The target is a GntR family transcriptional regulator from Brucella.

Target sequence: MIEKSPNRSYIVVSFNERDIFELATLRTALEVMGARLALQRSYTSSALAAAIPAIASAAENRDLKSLAAADRRFHEILIECADHRRLLESYHALQDQIELAMLNVQKHELNIAGIADRHARLVALATNPDKFVEELSRHIREGMGVSDISVLI

Starting minibinder: QSMDFTVLVPIGDEYVVLIRNRYDLDSGSMTYEPSLERVSLSPAQRELAEYKYEMLLSFVERKGLPPPDISEYAQ

Folding the sequences together gives this model.
């Protein structure tokens, strides 16, 4: 529900915070598992790096539809590199809900100029799986608007 | 089971089309309830709203679903 107050700020009443929390934590579990499997494979770093130019180009051109698709594709590539059929099937079934939940995120900041660098930062950590999953978890929490306190436990 | 969510489509400087969306997880269908609202968005809010709308359009295209019809609010 949108607030029609004449105040200076826009207020959107999002759907159930419990649903967003559950989706964010489940997504994190699946992507962290996927990352640990994928990073054991020599081709993962270059496969992820190859997906960044599409993000950068879409951001530079302010092509928002392509940007959303390229961002989605980056995370799909990570899961595909895990080479784990049941994980991929579970991720795909969850991904629709994740995308729709992101439409309800209360965060107002969209940093288009920095989005490609944030993904490049992940790729740069590919040789350190522990750091990679730590950064990936933060990336997911920030992208879905989940507070650090709620997710950390 | 359904997911309910809202996107905003800016119309000029003083209006948005507020679209209430319901996605049915069981059937994979989407329903839309658009309405015109008088809301002033900051530049940052406008950018976020436009991105979210493009995310919705990307989602429905990928799922083979019809996009929302907001033609009655076209300028």
């Amino acid at each position: 529900m949108i607030e029609k107050s004449p105040n200076r700020s826009y207020i959107v009443v999002s759907f159930n915070e419990r649903d967003i929390f559950e989706l964010a934590t489940l997504r994190t579990a699946l992507e962290v598992m996927g990352a640990r499997l994928a990073l054991q494979r020599s081709y993962t770093s270059s496969a992820l790096a190859a997906a960044i130019p599409a993000i950068a180009s879409a951001a530079e051109n302010r092509d928002l539809k392509s940007l959303a698709a390229a961002d989605r594709r980056f995370h799909e590539i990570l899961i595909e590199c895990a080479d784990h059929r049941r994980l991929l099937e579970s991720y795909h079934a969850l991904q629709d809900q994740i995308e729709l939940a992101m439409l309800n995120v209360q965060k107002h900041e969209l940093n288009i100029a920095g989005i490609a660098d944030r993904h490049a930062r992940l790729v740069a950590l590919a040789t350190n799986p522990d750091k990679f999953v730590e950064e990936l978890s933060r990336h997911i929490r920030e992208g879905m608007g989940v507070s650090d306190i709620s997710v950390l436990i | 089971q359904s997911m309910d969510f809202t996107v905003l489509v800016p119309i000029g400087d003083e209006y948005v089309v507020l679209i209430r969306n319901r996605y049915d997880l069981d059937s994979g269908s989407m329903t839309y309830e658009p309405s015109l609202e008088r809301v002033s968005l900051s530049p940052a809010q406008r950018e976020l709203a436009e991105y979210k709308y493009e995310m919705l359009l990307s989602f429905v295209e990928r799922k083979g679903l019809p996009p929302p019809d907001i033609s009655e609010y076209a300028q």

All structures and binding effects described here are computed predictions, not laboratory measurements.

Glu47→Tyr, in the binder's helix, leaves computed binding about the same. Glutamate forms a salt bridge with target Arg62 and touches Leu110 and Ile112, whereas tyrosine lies against target Leu64. The new hydrophobic contact may offset those lost. The starting design remains the parent, the best design so far, on which each candidate is built.

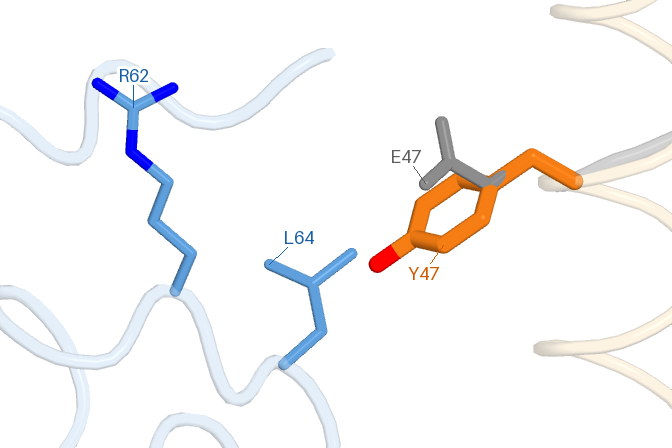
Glu47→Tyr near target Arg62 and Leu64, with the old binder overlaid on the new pose, the old side chain gray, the new one orange and target residues blue. In every panel, a dashed line is a polar contact in that particular model; only those that persist from model to model count as bonds in the text.

Met3→Asn is predicted to impair binding. From the first strand, methionine reaches target Phe15, Gln97 and Leu100, while asparagine only grazes target Asn104 in a shifted pose. A short polar side chain probably cannot cover this largely hydrophobic patch, and Met3 stays.

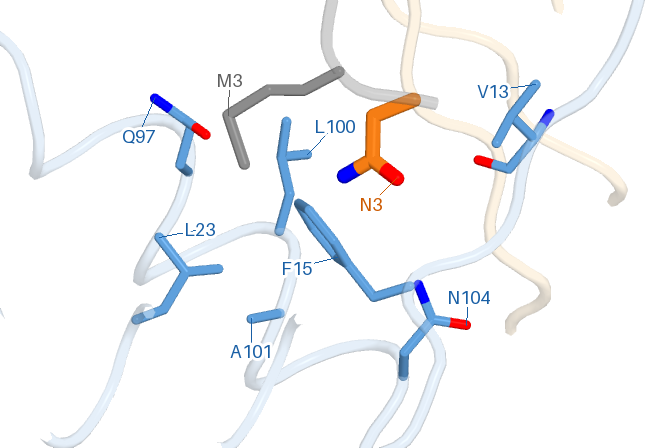
Met3→Asn among target Phe15, Gln97, Leu100 and Asn104.

With Lys52→Gln/Ser58→Asp, both in the helix, computed binding goes up. Gln52 keeps lysine's hydrogen bond to the backbone of target Leu103 but loses the one to Val105. Where serine made only glancing contact, Asp58 forms salt bridges with target Lys65 and Arg72, although it also approaches the like-charged Glu99. The charge pairing plausibly helps, but the pose shifts and neither substitution is tested alone. This candidate becomes the parent.

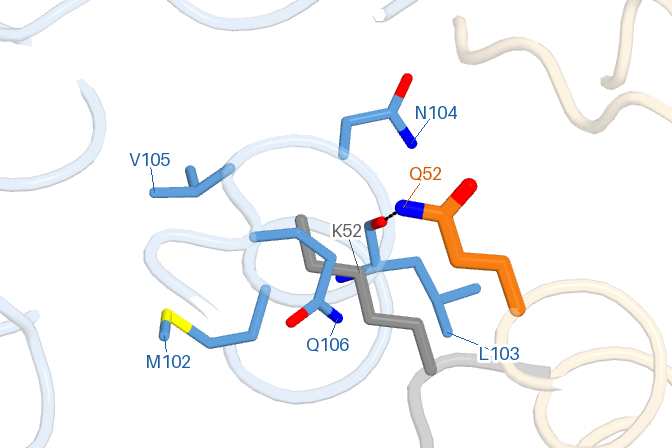
Lys52→Gln beside target Met102, Leu103 and Val105.

Asp58→Tyr sends computed binding down. The ring rests against target Lys65, Ala68 and Ala69, but both of aspartate's salt bridges disappear. This basic patch seems to prefer a negative charge to added bulk, so Asp58 is retained.

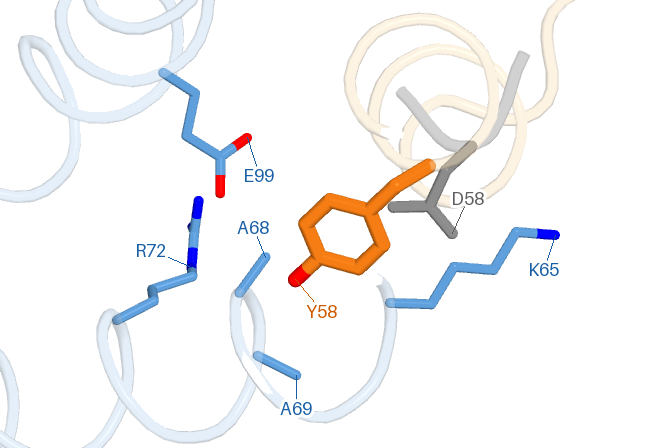
Asp58→Tyr with target Lys65, Ala68, Ala69 and Arg72.

Glu54→Lys/Phe59→Met makes little difference to predicted binding. Along the helix, Lys54 adds target Leu64 to the existing Lys65 contact, while Met59 holds target Glu99 and Leu100 but releases Asp96. In the shifted pose, binder Tyr23 hydrogen-bonds to that aspartate. Gains and losses may cancel, and the parent is unchanged.

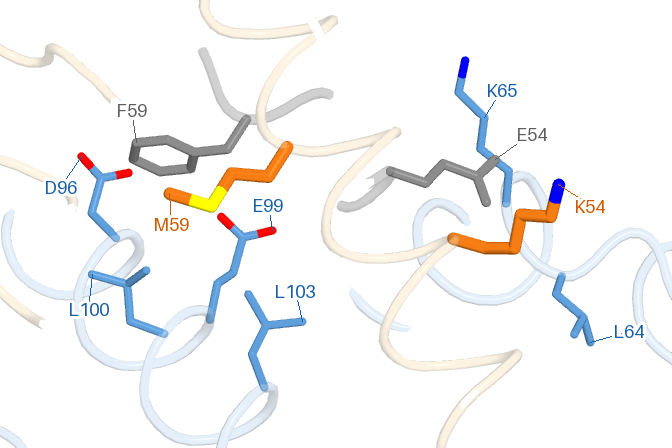
Glu54→Lys/Phe59→Met with target Leu64, Lys65, Asp96, Glu99 and Leu100.

For Leu25→His/Leu56→Trp, computed binding goes down. His25, in a loop, touches target Gln97 as leucine did, and Trp56, in the helix, makes fuller contact with target Leu103. The contacts do not explain the decline, though the larger ring could be behind the accompanying shift in pose. Neither substitution is kept.

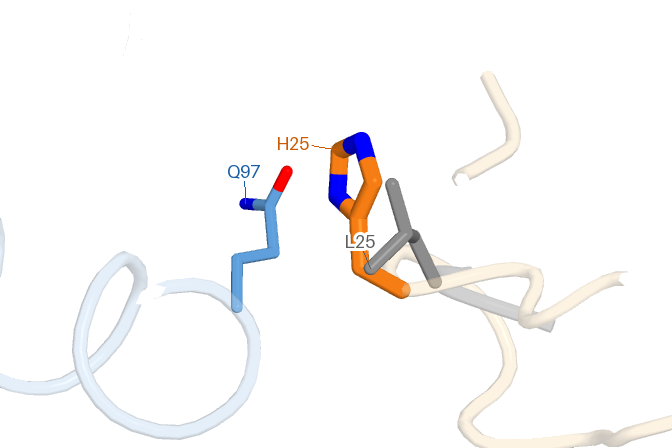
Leu25→His next to target Gln97.

Leu8→Asp, in the first strand, is predicted to impair binding. The parent's leucine lies against target Tyr10; aspartate instead pairs with target Arg8 and Lys107 as the binder repositions. Salt bridges cost desolvation energy and may not repay the loss of a hydrophobic contact here. Leu8 stays.

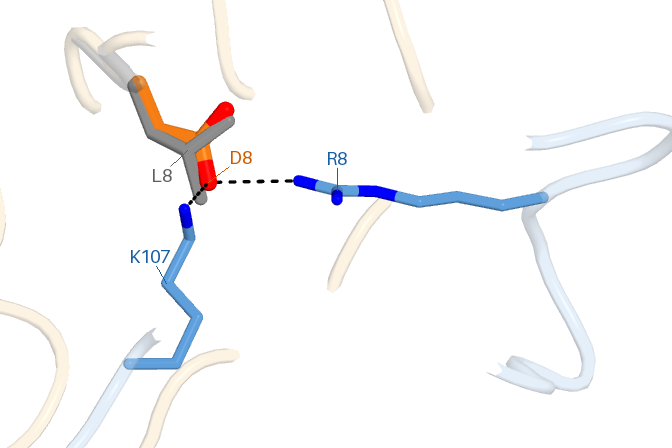
Leu8→Asp with target Arg8 and Lys107, the old binder overlaid on the new pose.

Thr6→Glu/Arg62→Gln lowers computed binding. Strand position 6 trades a faint contact with target Asn104 for a backbone-to-backbone hydrogen bond with target Ser14. In the helix, Gln62 escapes the like charge of target Arg72 but gives up the salt bridge to target Glu99. That loss may dominate, although the two effects cannot be separated. The pair is dropped.

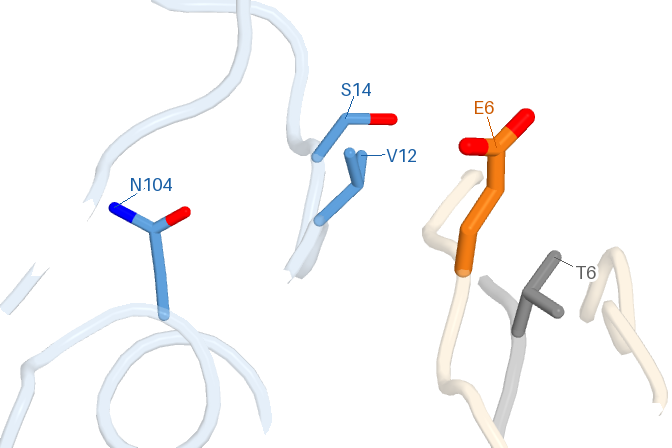
Thr6→Glu near target Val12, Ser14 and Asn104.

With Arg20→Leu/Tyr23→His, both in the second strand, computed binding goes down sharply. In the parent, Tyr23 sits against target Leu100 and Arg20 has no consistent partner on the target. The candidate cannot be placed reliably, so there are no new contacts to interpret. Either the interface or the binder's own sheet may be disturbed, and the parent stands.

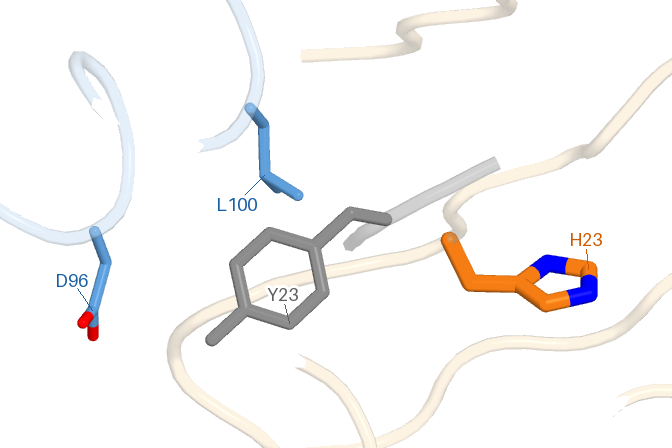
Tyr23→His with target Asp96 and Leu100, the candidate overlaid on the parent's pose.

Leu8→Ser/Arg62→Leu is predicted to impair binding severely. Ser8 loses target Tyr10 and finds no lasting replacement, while binder Leu62 only brushes target Arg72 and cannot form the salt bridge to Glu99. Each position has now featured in two declines, which suggests that the original residues are useful, though their shares of this loss are unknown. Both are retained.

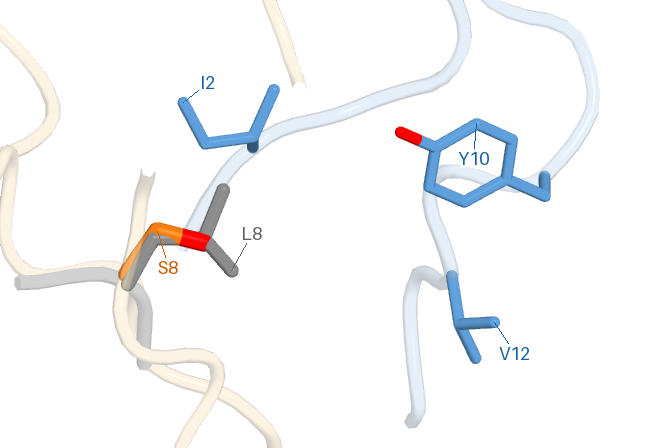
Leu8→Ser near target Ile2, Tyr10 and Val12.

Asn21→Gly/Glu54→Asp is predicted to improve binding. Position 21, in the second strand, has no regular target contact before or after, while Asp54 touches target Leu64 as well as Lys65. The pose adjusts: binder Asp4 gains a backbone hydrogen bond with target Asn104, binder Val7 meets target Leu103, and binder Glu47 recovers its salt bridge with target Arg62. Some contacts go, including the bridge from binder Asp58 to target Lys65. The benefit may come from this reseating, with neither substitution isolated. The candidate becomes the parent.

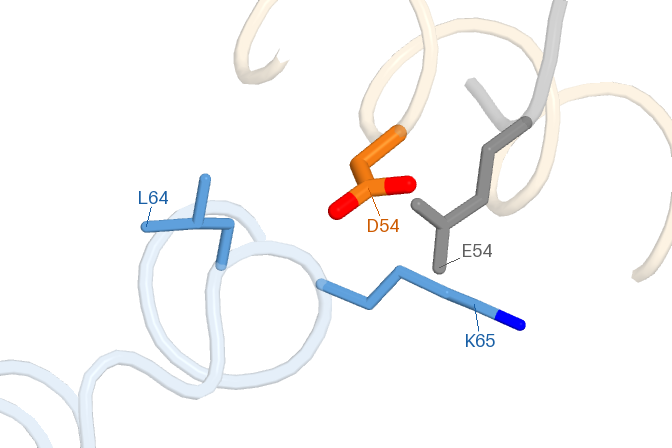
Glu54→Asp beside target Leu64 and Lys65.

Asp4→Glu/Tyr23→Phe brings computed binding down. Both strand positions keep their interactions, the backbone hydrogen bond with target Asn104 and the ring contact with target Leu100, so the contacts offer no explanation. The parent is kept.

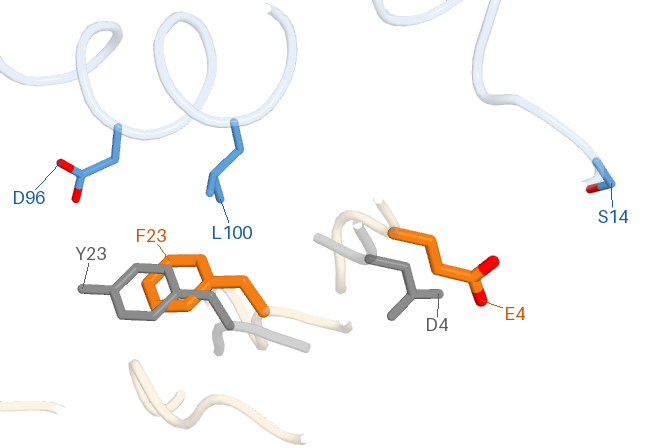
Asp4→Glu/Tyr23→Phe with target Ser14, Asp96 and Leu100.

After Arg38→Pro/Leu48→Asn, computed binding goes down. Pro38 loses a marginal contact with target Lys4. In the helix, Asn48 exchanges leucine's contact with target His108 for hydrogen bonds to Gln106 and the Lys107 backbone, while binder Val7 and Glu47 lose target contacts. Proline, lacking a backbone NH, could also weaken the third strand, where it sits. Neither substitution goes forward.

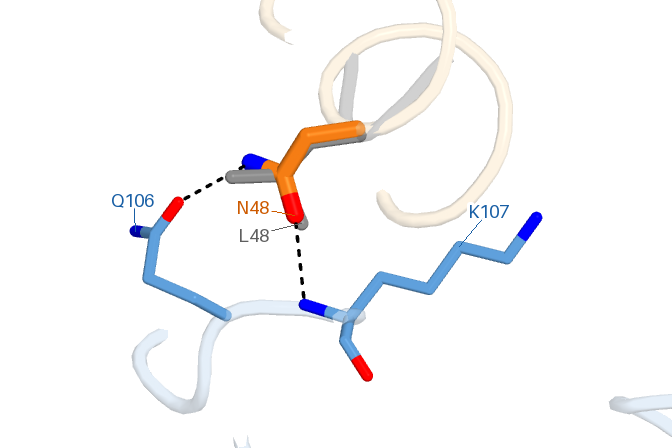
Leu48→Asn with target Gln106 and Lys107, the old binder overlaid on the new pose.

Glu61→Asp, in the helix, sends computed binding up. Aspartate preserves the salt bridge with target Lys65 and now also nestles against that residue, and binder Met55 gains contact with target Ala68. The shorter side chain probably allows a closer fit with the same charge. This is the new parent.

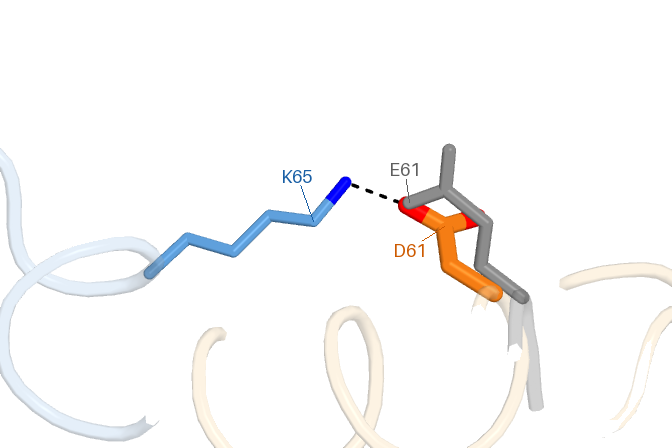
Glu61→Asp next to target Lys65.

Val7→Leu is predicted to impair binding greatly. Either residue reaches target Leu103 from the first strand, and binder Met55 loses target Ala68, a small change for so large an effect. Valine's compact, beta-branched shape may suit the strand and its neighbours better. Val7 stays.

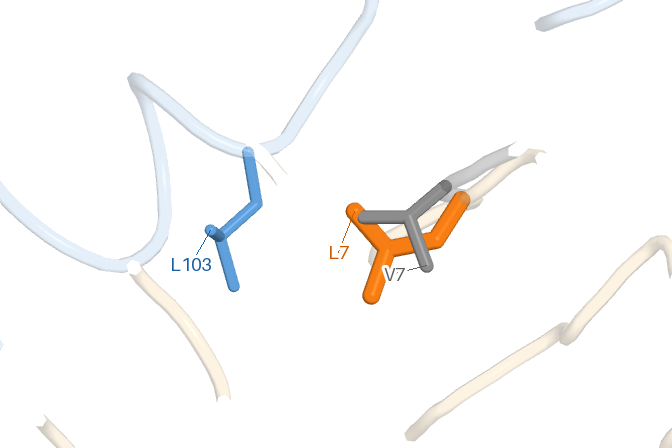
Val7→Leu against target Leu103.

With Tyr23→Gln, computed binding goes down steeply. Glutamine still touches target Leu100, but the pose moves: binder Glu47 parts from target Arg62 and Ile112, and binder Tyr51 from target Leu67. Tyrosine may help set the binder's orientation. Its hydroxyl could matter as well as its ring, since the paired candidate carrying phenylalanine also declines. Tyr23 is kept.

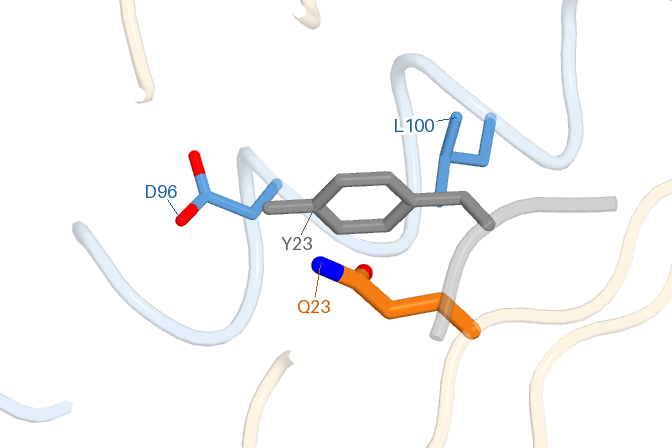
Tyr23→Gln with target Asp96 and Leu100.

The best design overall is the Glu61→Asp candidate, which carries Asn21→Gly/Lys52→Gln/Glu54→Asp/Ser58→Asp/Glu61→Asp. Its predicted binding is far better than that of the starting design, and its interface is modelled with confidence.

Final sequence: QSMDFTVLVPIGDEYVVLIRGRYDLDSGSMTYEPSLERVSLSPAQRELAEYQYDMLLDFVDRKGLPPPDISEYAQ

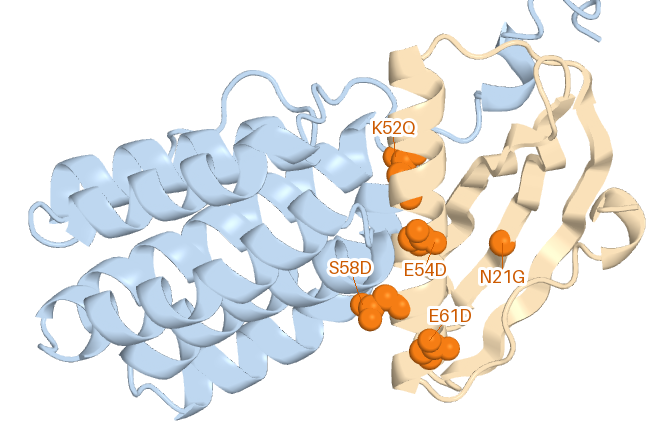
The whole final complex, with the target pale blue, the binder pale orange and side chains that differ from the start as orange spheres.

The predictions favor a binder that covers target Leu100 and Leu103 with hydrophobic and aromatic side chains: Met3, Phe5, Val7 and Tyr23 from the strands, and Leu56 and Phe59 from the helix. Binder Tyr51 and Met55 extend that cover toward target Leu64, Leu67 and Ala68. Binder Gln52 hydrogen-bonds to the target backbone, while Asp4 and Thr6 make backbone hydrogen bonds with target Asn104.

Around this core, they favor short acidic residues at binder positions 54, 58 and 61, facing the patch formed by target Lys65 and Arg72, with the clearest evidence at 58 and 61. Basic residues at binder positions 62 and 63 complement target Glu99 and Asp96, and position 47 appears more tolerant. The predictions disfavor small polar replacements for binder Met3 or Leu8, leucine in place of Val7, replacement of Tyr23, and candidates that remove the charge at 58 or 62. Added hydrogen bonds or salt bridges do not reliably raise computed binding when existing contacts are given up for them.